Student: The binder covers a largely helical, hydrophobic patch of a Sphingomonas heme-binding protein, bordered by loops and arginines.

The target is: MPLPSCAGSRSKPKQGSIRYDRFGRHDVTLTLAEAQAMAAAVQDAATTRALQPLAIVVLDAGSHDLVVLRSERAGFYRVEIARAKATSCLGMGLDGAELADRAKAAPAFYAALAATMSGGMLPMPGGVLLRDATGMVVGAVGVSGDTGANDDLAIRDGLTAVRQTS

The starting 66-residue minibinder is: SSLDLSGMRIRSLEALLRALEAAAVQYQAEYEEAGNISPEAYRGVMDKIERSIEEVRRALRRRRRQ

Structure prediction before any mutation:
Amino acid sequence: MPLPSCAGSRSKPKQGSIRYDRFGRHDVTLTLAEAQAMAAAVQDAATTRALQPLAIVVLDAGSHDLVVLRSERAGFYRVEIARAKATSCLGMGLDGAELADRAKAAPAFYAALAATMSGGMLPMPGGVLLRDATGMVVGAVGVSGDTGANDDLAIRDGLTAVRQTS
Amino acid sequence: SSLDLSGMRIRSLEALLRALEAAAVQYQAEYEEAGNISPEAYRGVMDKIERSIEEVRRALRRRRRQ
Repeated sequence: MPLPSCAGSRSKPKQGSIRYDRFGRHDVTLTLAEAQAMAAAVQDAATTRALQPLAIVVLDAGSHDLVVLRSERAGFYRVEIARAKATSCLGMGLDGAELADRAKAAPAFYAALAATMSGGMLPMPGGVLLRDATGMVVGAVGVSGDTGANDDLAIRDGLTAVRQTS
Repeated sequence: SSLDLSGMRIRSLEALLRALEAAAVQYQAEYEEAGNISPEAYRGVMDKIERSIEEVRRALRRRRRQ
């Protein structure tokens, strides 16, 4: 069953123009199907790597949850950590591995950000920006449950798998 | 945005204020130079920094009146 569009206007603009979202691009939207595929690929990678139980969060470009998965043995705080990793990527425009390096170089800056963000600034590996074919950021994925480095590897493996099936 | 400032002395609040003001400047520079931060993300983060700055300034005014 296709999901209905609930926008107030169902018609396109008069000349067939596509209505853009508030970010100026209609076709940059990360769909739920794409987010589900990404989360599944990350989980498959985690299983292949025998990682600890994970939480996986996929956000759209506006930092809204599209997918939240928690392995039933993952700790109760892992979803919040995964979300914070992904939100941090969107807020800073960088992958978590680079955020971690920058936080080492500028600890006062990142500490101040963390103090103001109420858990939305976590500069650690295990968060990755999701981009469309033109390089535009369309969302982010965050993972928590193993080491940050292993969380990051699961994402990288998942990205490879998703790109190979497109 | 809710900093817990209870129990902080004036010198600690002053140090926190300086750190937050520097963070606002640096975050704006990151936005202007990197090109990877959306205008919505920038506004959201900057709004939180600015609210925190005002909370610290208000706390300093209260402490200094004692």

Tutor: Every structure and binding effect here is computed, not measured. Each round makes substitutions in the best binder so far, the reference.

Student: Binder Gln26, Lys48 and Ser52 touch target Phe109, Met117 and Thr116, respectively. Would I regret ordering Q26E+K48E+S52L?

Tutor: Probably; predicted binding gets far worse, with no reliable pose. New carboxylates may suit this hydrophobic patch poorly.

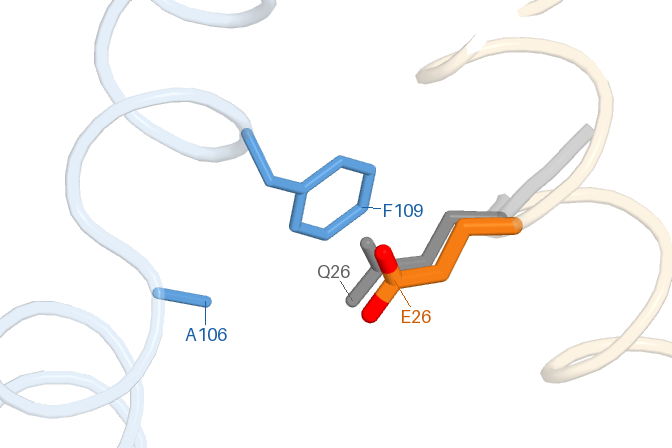
Q26E overlaid on the earlier pose near target Ala106 and Phe109, with the old side chain gray, the new orange and target residues blue. These views use one predicted model apiece and draw its polar contacts as dashes; some don't hold up in repeat predictions, and the text doesn't count them.

Student: Binder Gln26 touches target Phe109, Asn36 touches target Gly93, and Ala34 has no steady partner. Is binding worse or better with Q26R+A34N+N36D?

Tutor: Far better, by prediction, so this becomes the reference. Arg26 keeps target Phe109, and Asn34 hydrogen-bonds to the target backbone at Met92 and Gly93. Asp36 meets target Gly93 and Val137 and forms a salt bridge with Arg131. These polar links plausibly anchor the binder's loop, though no substitution is isolated.

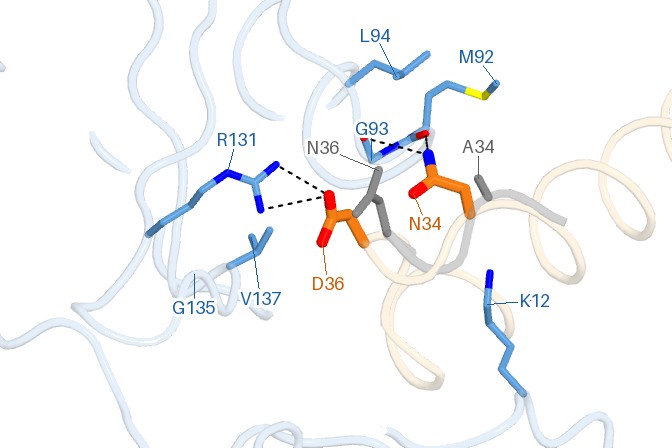
N36D and A34N in the new pose, old binder overlaid, near target Met92, Gly93 and Arg131.

Student: Binder Glu40 rests against target Gly24. How would binding shift with E40H?

Tutor: It is predicted to strengthen, and the reference takes on His40. The pose adjusts, bringing it against target Gly62. A mostly neutral ring may lie against that loop more comfortably than a carboxylate.

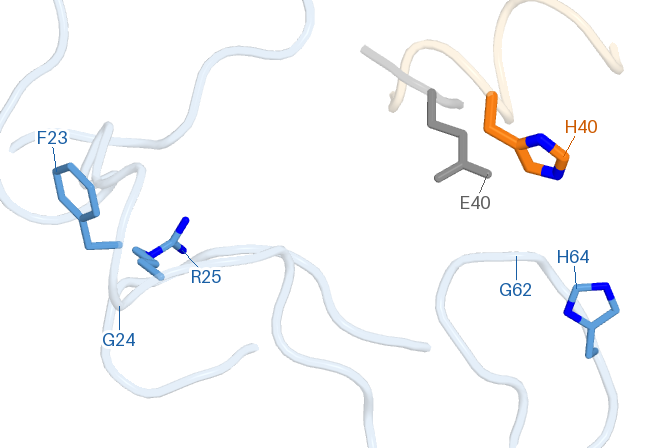
E40H near target Gly24 and Gly62.

Student: Binder Leu3 touches target Ala115, Arg26 touches target Phe109, and Pro39 has no steady partner. How does L3W+R26M+P39I affect the bound state?

Tutor: The modelled complex is greatly destabilised. Trp3 adds target Thr116 and Met26 keeps Phe109, but binder His40 and Ser52 lose their contacts. The bulky indole may nudge the binder out of place.

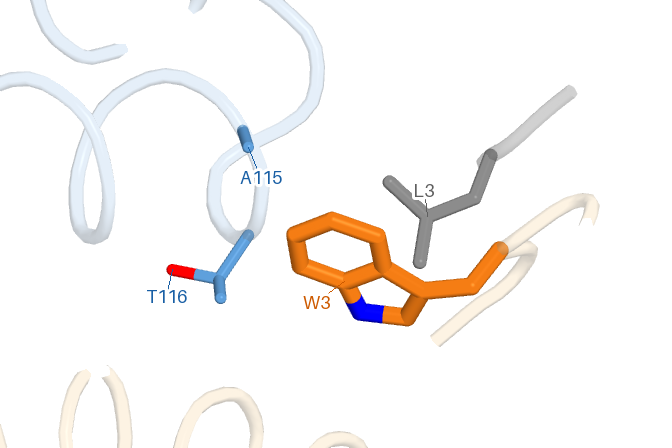
L3W near target Ala115 and Thr116.

Student: Is L3F+A19L+R26E+I49V an upgrade? Besides Leu3 and Arg26, it replaces Ala19, which grazes target Ala112, and Ile49, which sits on target Leu113.

Tutor: No, a large predicted downgrade. Phe3 adds target Thr116, Leu19 reaches target Ala108, and Val49 trades target Leu113 for Thr116. Losing that hydrophobic pairing, or holding Glu26 against target Phe109, may outweigh the additions.

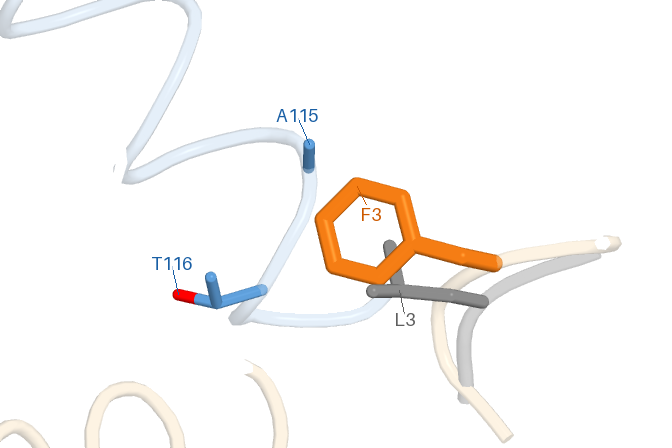
L3F near target Ala115 and Thr116.

Student: Binder Asn34 bonds to the target backbone, Asp36 pairs with target Arg131, and Val45 touches target Met117. Would I regret N34D+D36W+P39I+V45I?

Tutor: Probably; computed binding falls sharply, and no dependable pose emerges. Tryptophan cannot keep the salt bridge, and aspartate lacks asparagine's side-chain donor, so the loop may lose its hold.

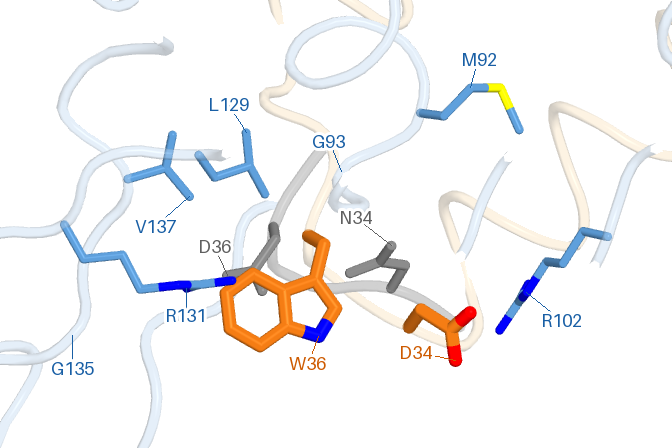
D36W and N34D overlaid on the earlier pose near target Met92, Gly93 and Arg131.

Student: Binder Arg26 and Ile37 touch target Phe109 and Met92, while Gly35 has no lasting contact. Worse or better with R26A+G35N+I37V?

Tutor: Much worse in the prediction, with placement uncertain. Shorter side chains probably sacrifice packing, and the loop may need glycine's flexibility.

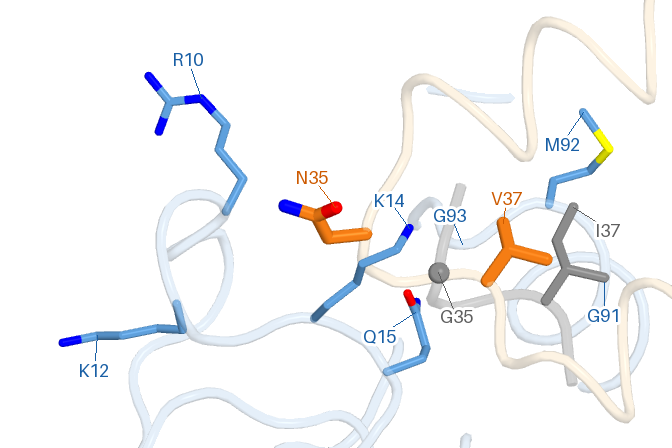
I37V and G35N near target Gly91, Met92 and Gly93.

Student: Binder Tyr27 hydrogen-bonds to target Gly91's backbone and lies against Met92 and Phe109. Binder Leu20 and Ala41 only brush the target. How would binding shift with L20E+Y27H+A41P?

Tutor: It is expected to weaken greatly, leaving no clear pose. Histidine lacks tyrosine's reach, proline can disturb a helix, and glutamate brings charge to the patch. Any could contribute.

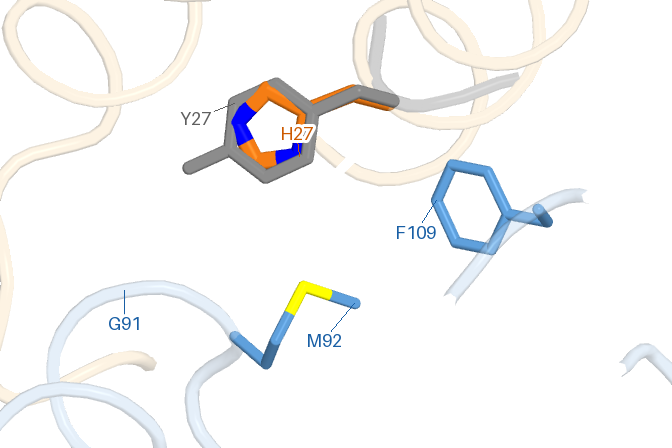
Y27H overlaid on the earlier pose near target Gly91, Met92 and Phe109.

Student: Binder Leu3 meets target Ala115, while Asn34 and Ile37 both engage target Met92. Binder Tyr31 has no steady partner. What does L3K+Y31F+N34L+I37V do to the bound state?

Tutor: It is strongly destabilised in the model, with no trustworthy pose. One possible cause is that leucine's side chain cannot supply Asn34's hydrogen bonds.

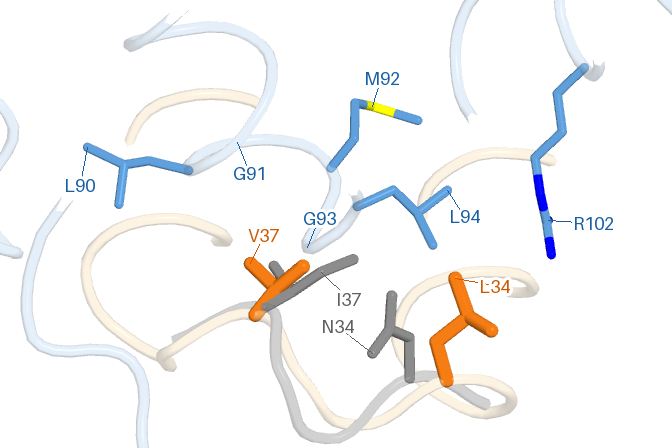
I37V and N34L near target Met92 and Gly93.

Student: Binder Ile37 leans on target Met92. Is I37L an upgrade?

Tutor: No, more of a predicted sidegrade, so the reference keeps Ile37. Leu37 retains target Met92, and both it and binder Val45 gain target Gly91. However, binder Glu30 loses target Met92 and Arg102, and His40 loses target Gly62. Gains and losses seem to cancel.

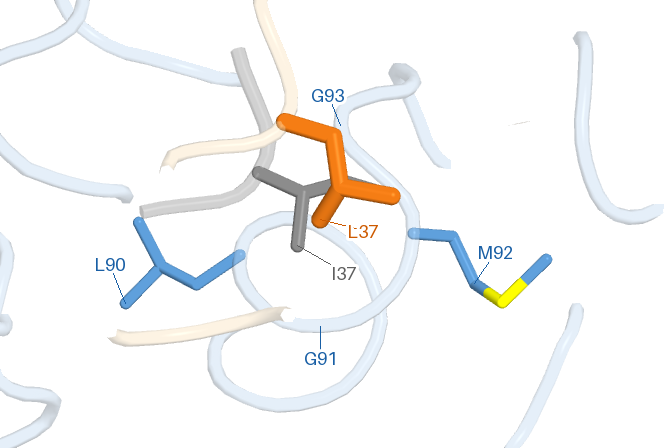
I37L near target Gly91 and Met92.

Student: Binder Asn34 and Asp36 engage target Gly93, His40 meets target Gly62, and Ser2 has no stable contact. Would I regret S2A+N34A+D36N+H40E?

Tutor: Probably; predicted binding is far poorer and the pose unresolved. This reverses the adopted substitutions except Arg26, suggesting that arginine alone cannot sustain the gains.

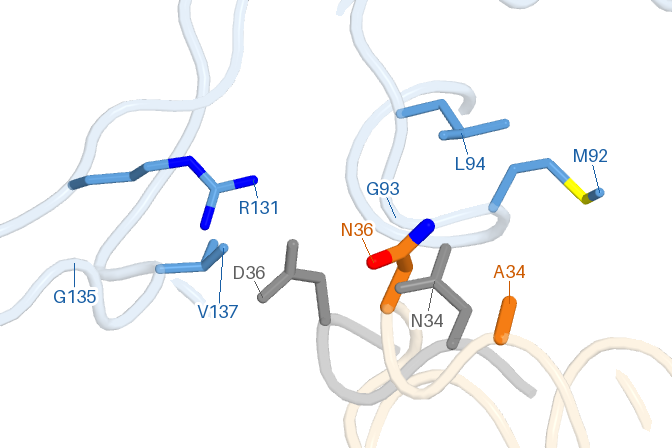
D36N and N34A near target Met92, Gly93 and Arg131.

Student: Binder Glu30 and Asp36 pair with target Arg102 and Arg131. Ala23 touches target Phe109, and Ala41 skims target Leu90 and Gly91. Worse or better with A23T+E30Q+D36T+A41L?

Tutor: Far worse, as computed, without a credible pose. Neither salt bridge can survive neutral replacements, and enlarging the alanines may cause crowding.

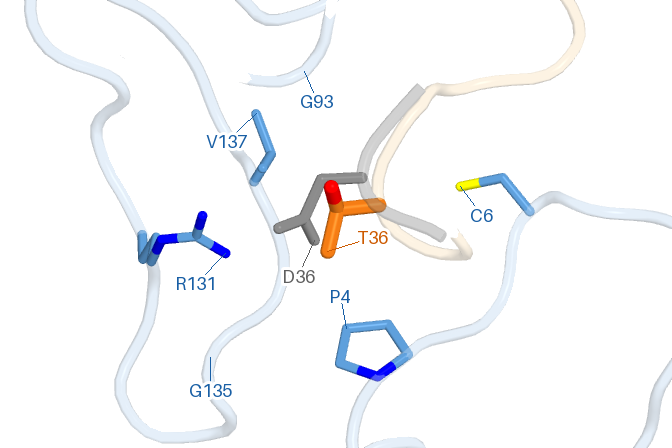
D36T overlaid on the earlier pose near target Gly93, Arg131 and Val137.

Student: Binder Lys48 now lies against target Thr116 and Met117. How would binding shift with K48A?

Tutor: It is predicted to weaken sharply. Ala48 only grazes target Thr116 and loses Met117. This lone substitution suggests that lysine's long hydrocarbon stem provides important packing.

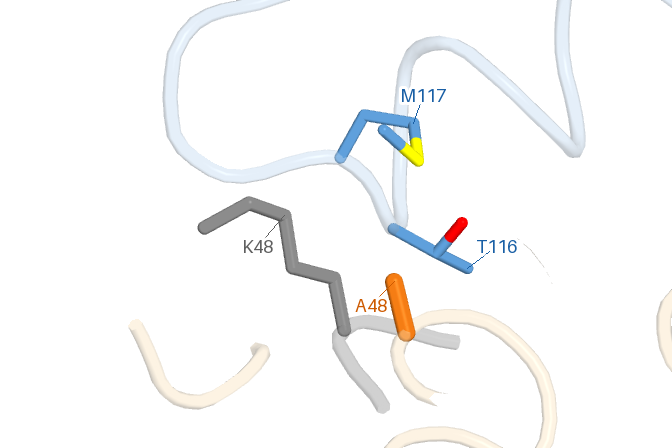
K48A near target Thr116 and Met117.

Student: Binder Glu30 and Asp36 hold the target arginines, while Tyr31 lacks a partner. How would you characterise the bound state with E30L+Y31H+D36R?

Tutor: Heavily destabilised, by prediction. Arg36 finds target Leu94 and a salt bridge with Glu98, but both earlier bridges and binder Asn34's hydrogen bonds disappear. Leu30 hardly reaches the target. The new pairing apparently cannot repay those losses.

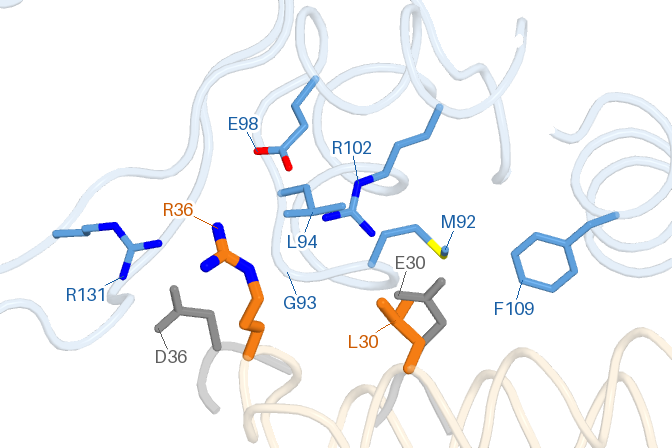
D36R and E30L near target Glu98, Arg102 and Arg131.

Student: Binder Asp36 and Ile37 engage target Arg131 and Met92; binder Ser2 and Pro39 hold nothing steadily. Is S2N+D36H+I37K+P39W an upgrade?

Tutor: No, a steep predicted downgrade. The binder sits differently, and none of the new residues makes lasting contact. Swapping an acid for histidine and a hydrophobic residue for lysine probably releases the loop.

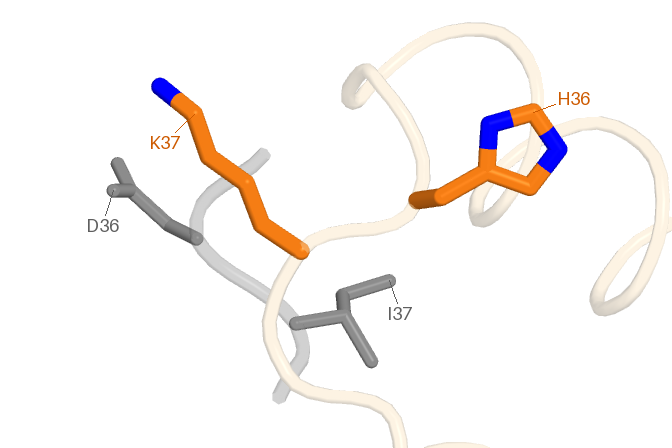
D36H and I37K in the new pose, old binder overlaid, with no target residue close enough to draw.

Student: Binder Leu20 brushes target Ala112 and Thr116, while binder Ser2, Ser6 and Ser38 lack steady partners. Would I regret S2N+S6R+L20F+S38T?

Tutor: No, predicted binding improves, making this the reference. Phe20 lies across target Ala112, Ala115 and Thr116, Asn2 meets target Ser118, and Thr38 skims target Ala61 and Val137. Arg6 finds no partner, and binder Leu3 leaves target Ala115. The ring may fill space that leucine leaves open, though its contribution is not isolated.

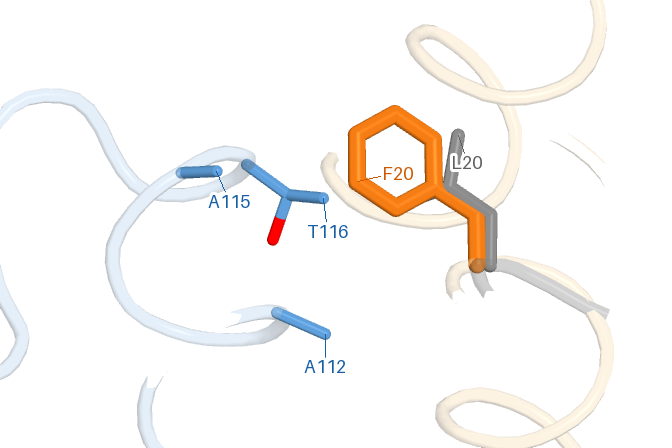
L20F in the new pose, old binder overlaid, near target Ala112, Ala115 and Thr116.

Student: Which design is best overall?

Tutor: This one, predicted to bind far better than the start. It carries S2N+S6R+L20F+Q26R+A34N+N36D+S38T+E40H: SNLDLRGMRIRSLEALLRAFEAAAVRYQAEYEENGDITPHAYRGVMDKIERSIEEVRRALRRRRRQ

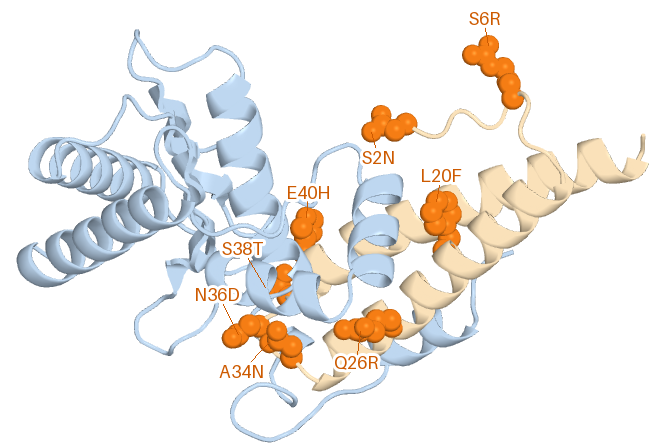
The final complex, target pale blue and binder pale orange, with side chains that differ from the start as orange spheres.

Student: What does this target want from a binder?

Tutor: The predictions favor nonpolar packing along the target helix from Phe109 to Met117. The binder supplies aromatic Phe20 and Tyr27, small Ala23 and Ser52, aliphatic Val45 and Ile49, and long Arg26 and Lys48. Around that, they favor acids at binder positions 30 and 36 facing the target arginines, Asn34 bonding to backbone, isoleucine or leucine at 37, and histidine over glutamate at 40.

They disfavor trimming binder Lys48 to alanine. Stripping the loop's polar anchors, putting glutamate at 26 or placing an aromatic ring at 3 also looks unfavorable, although that evidence comes only from combined substitutions.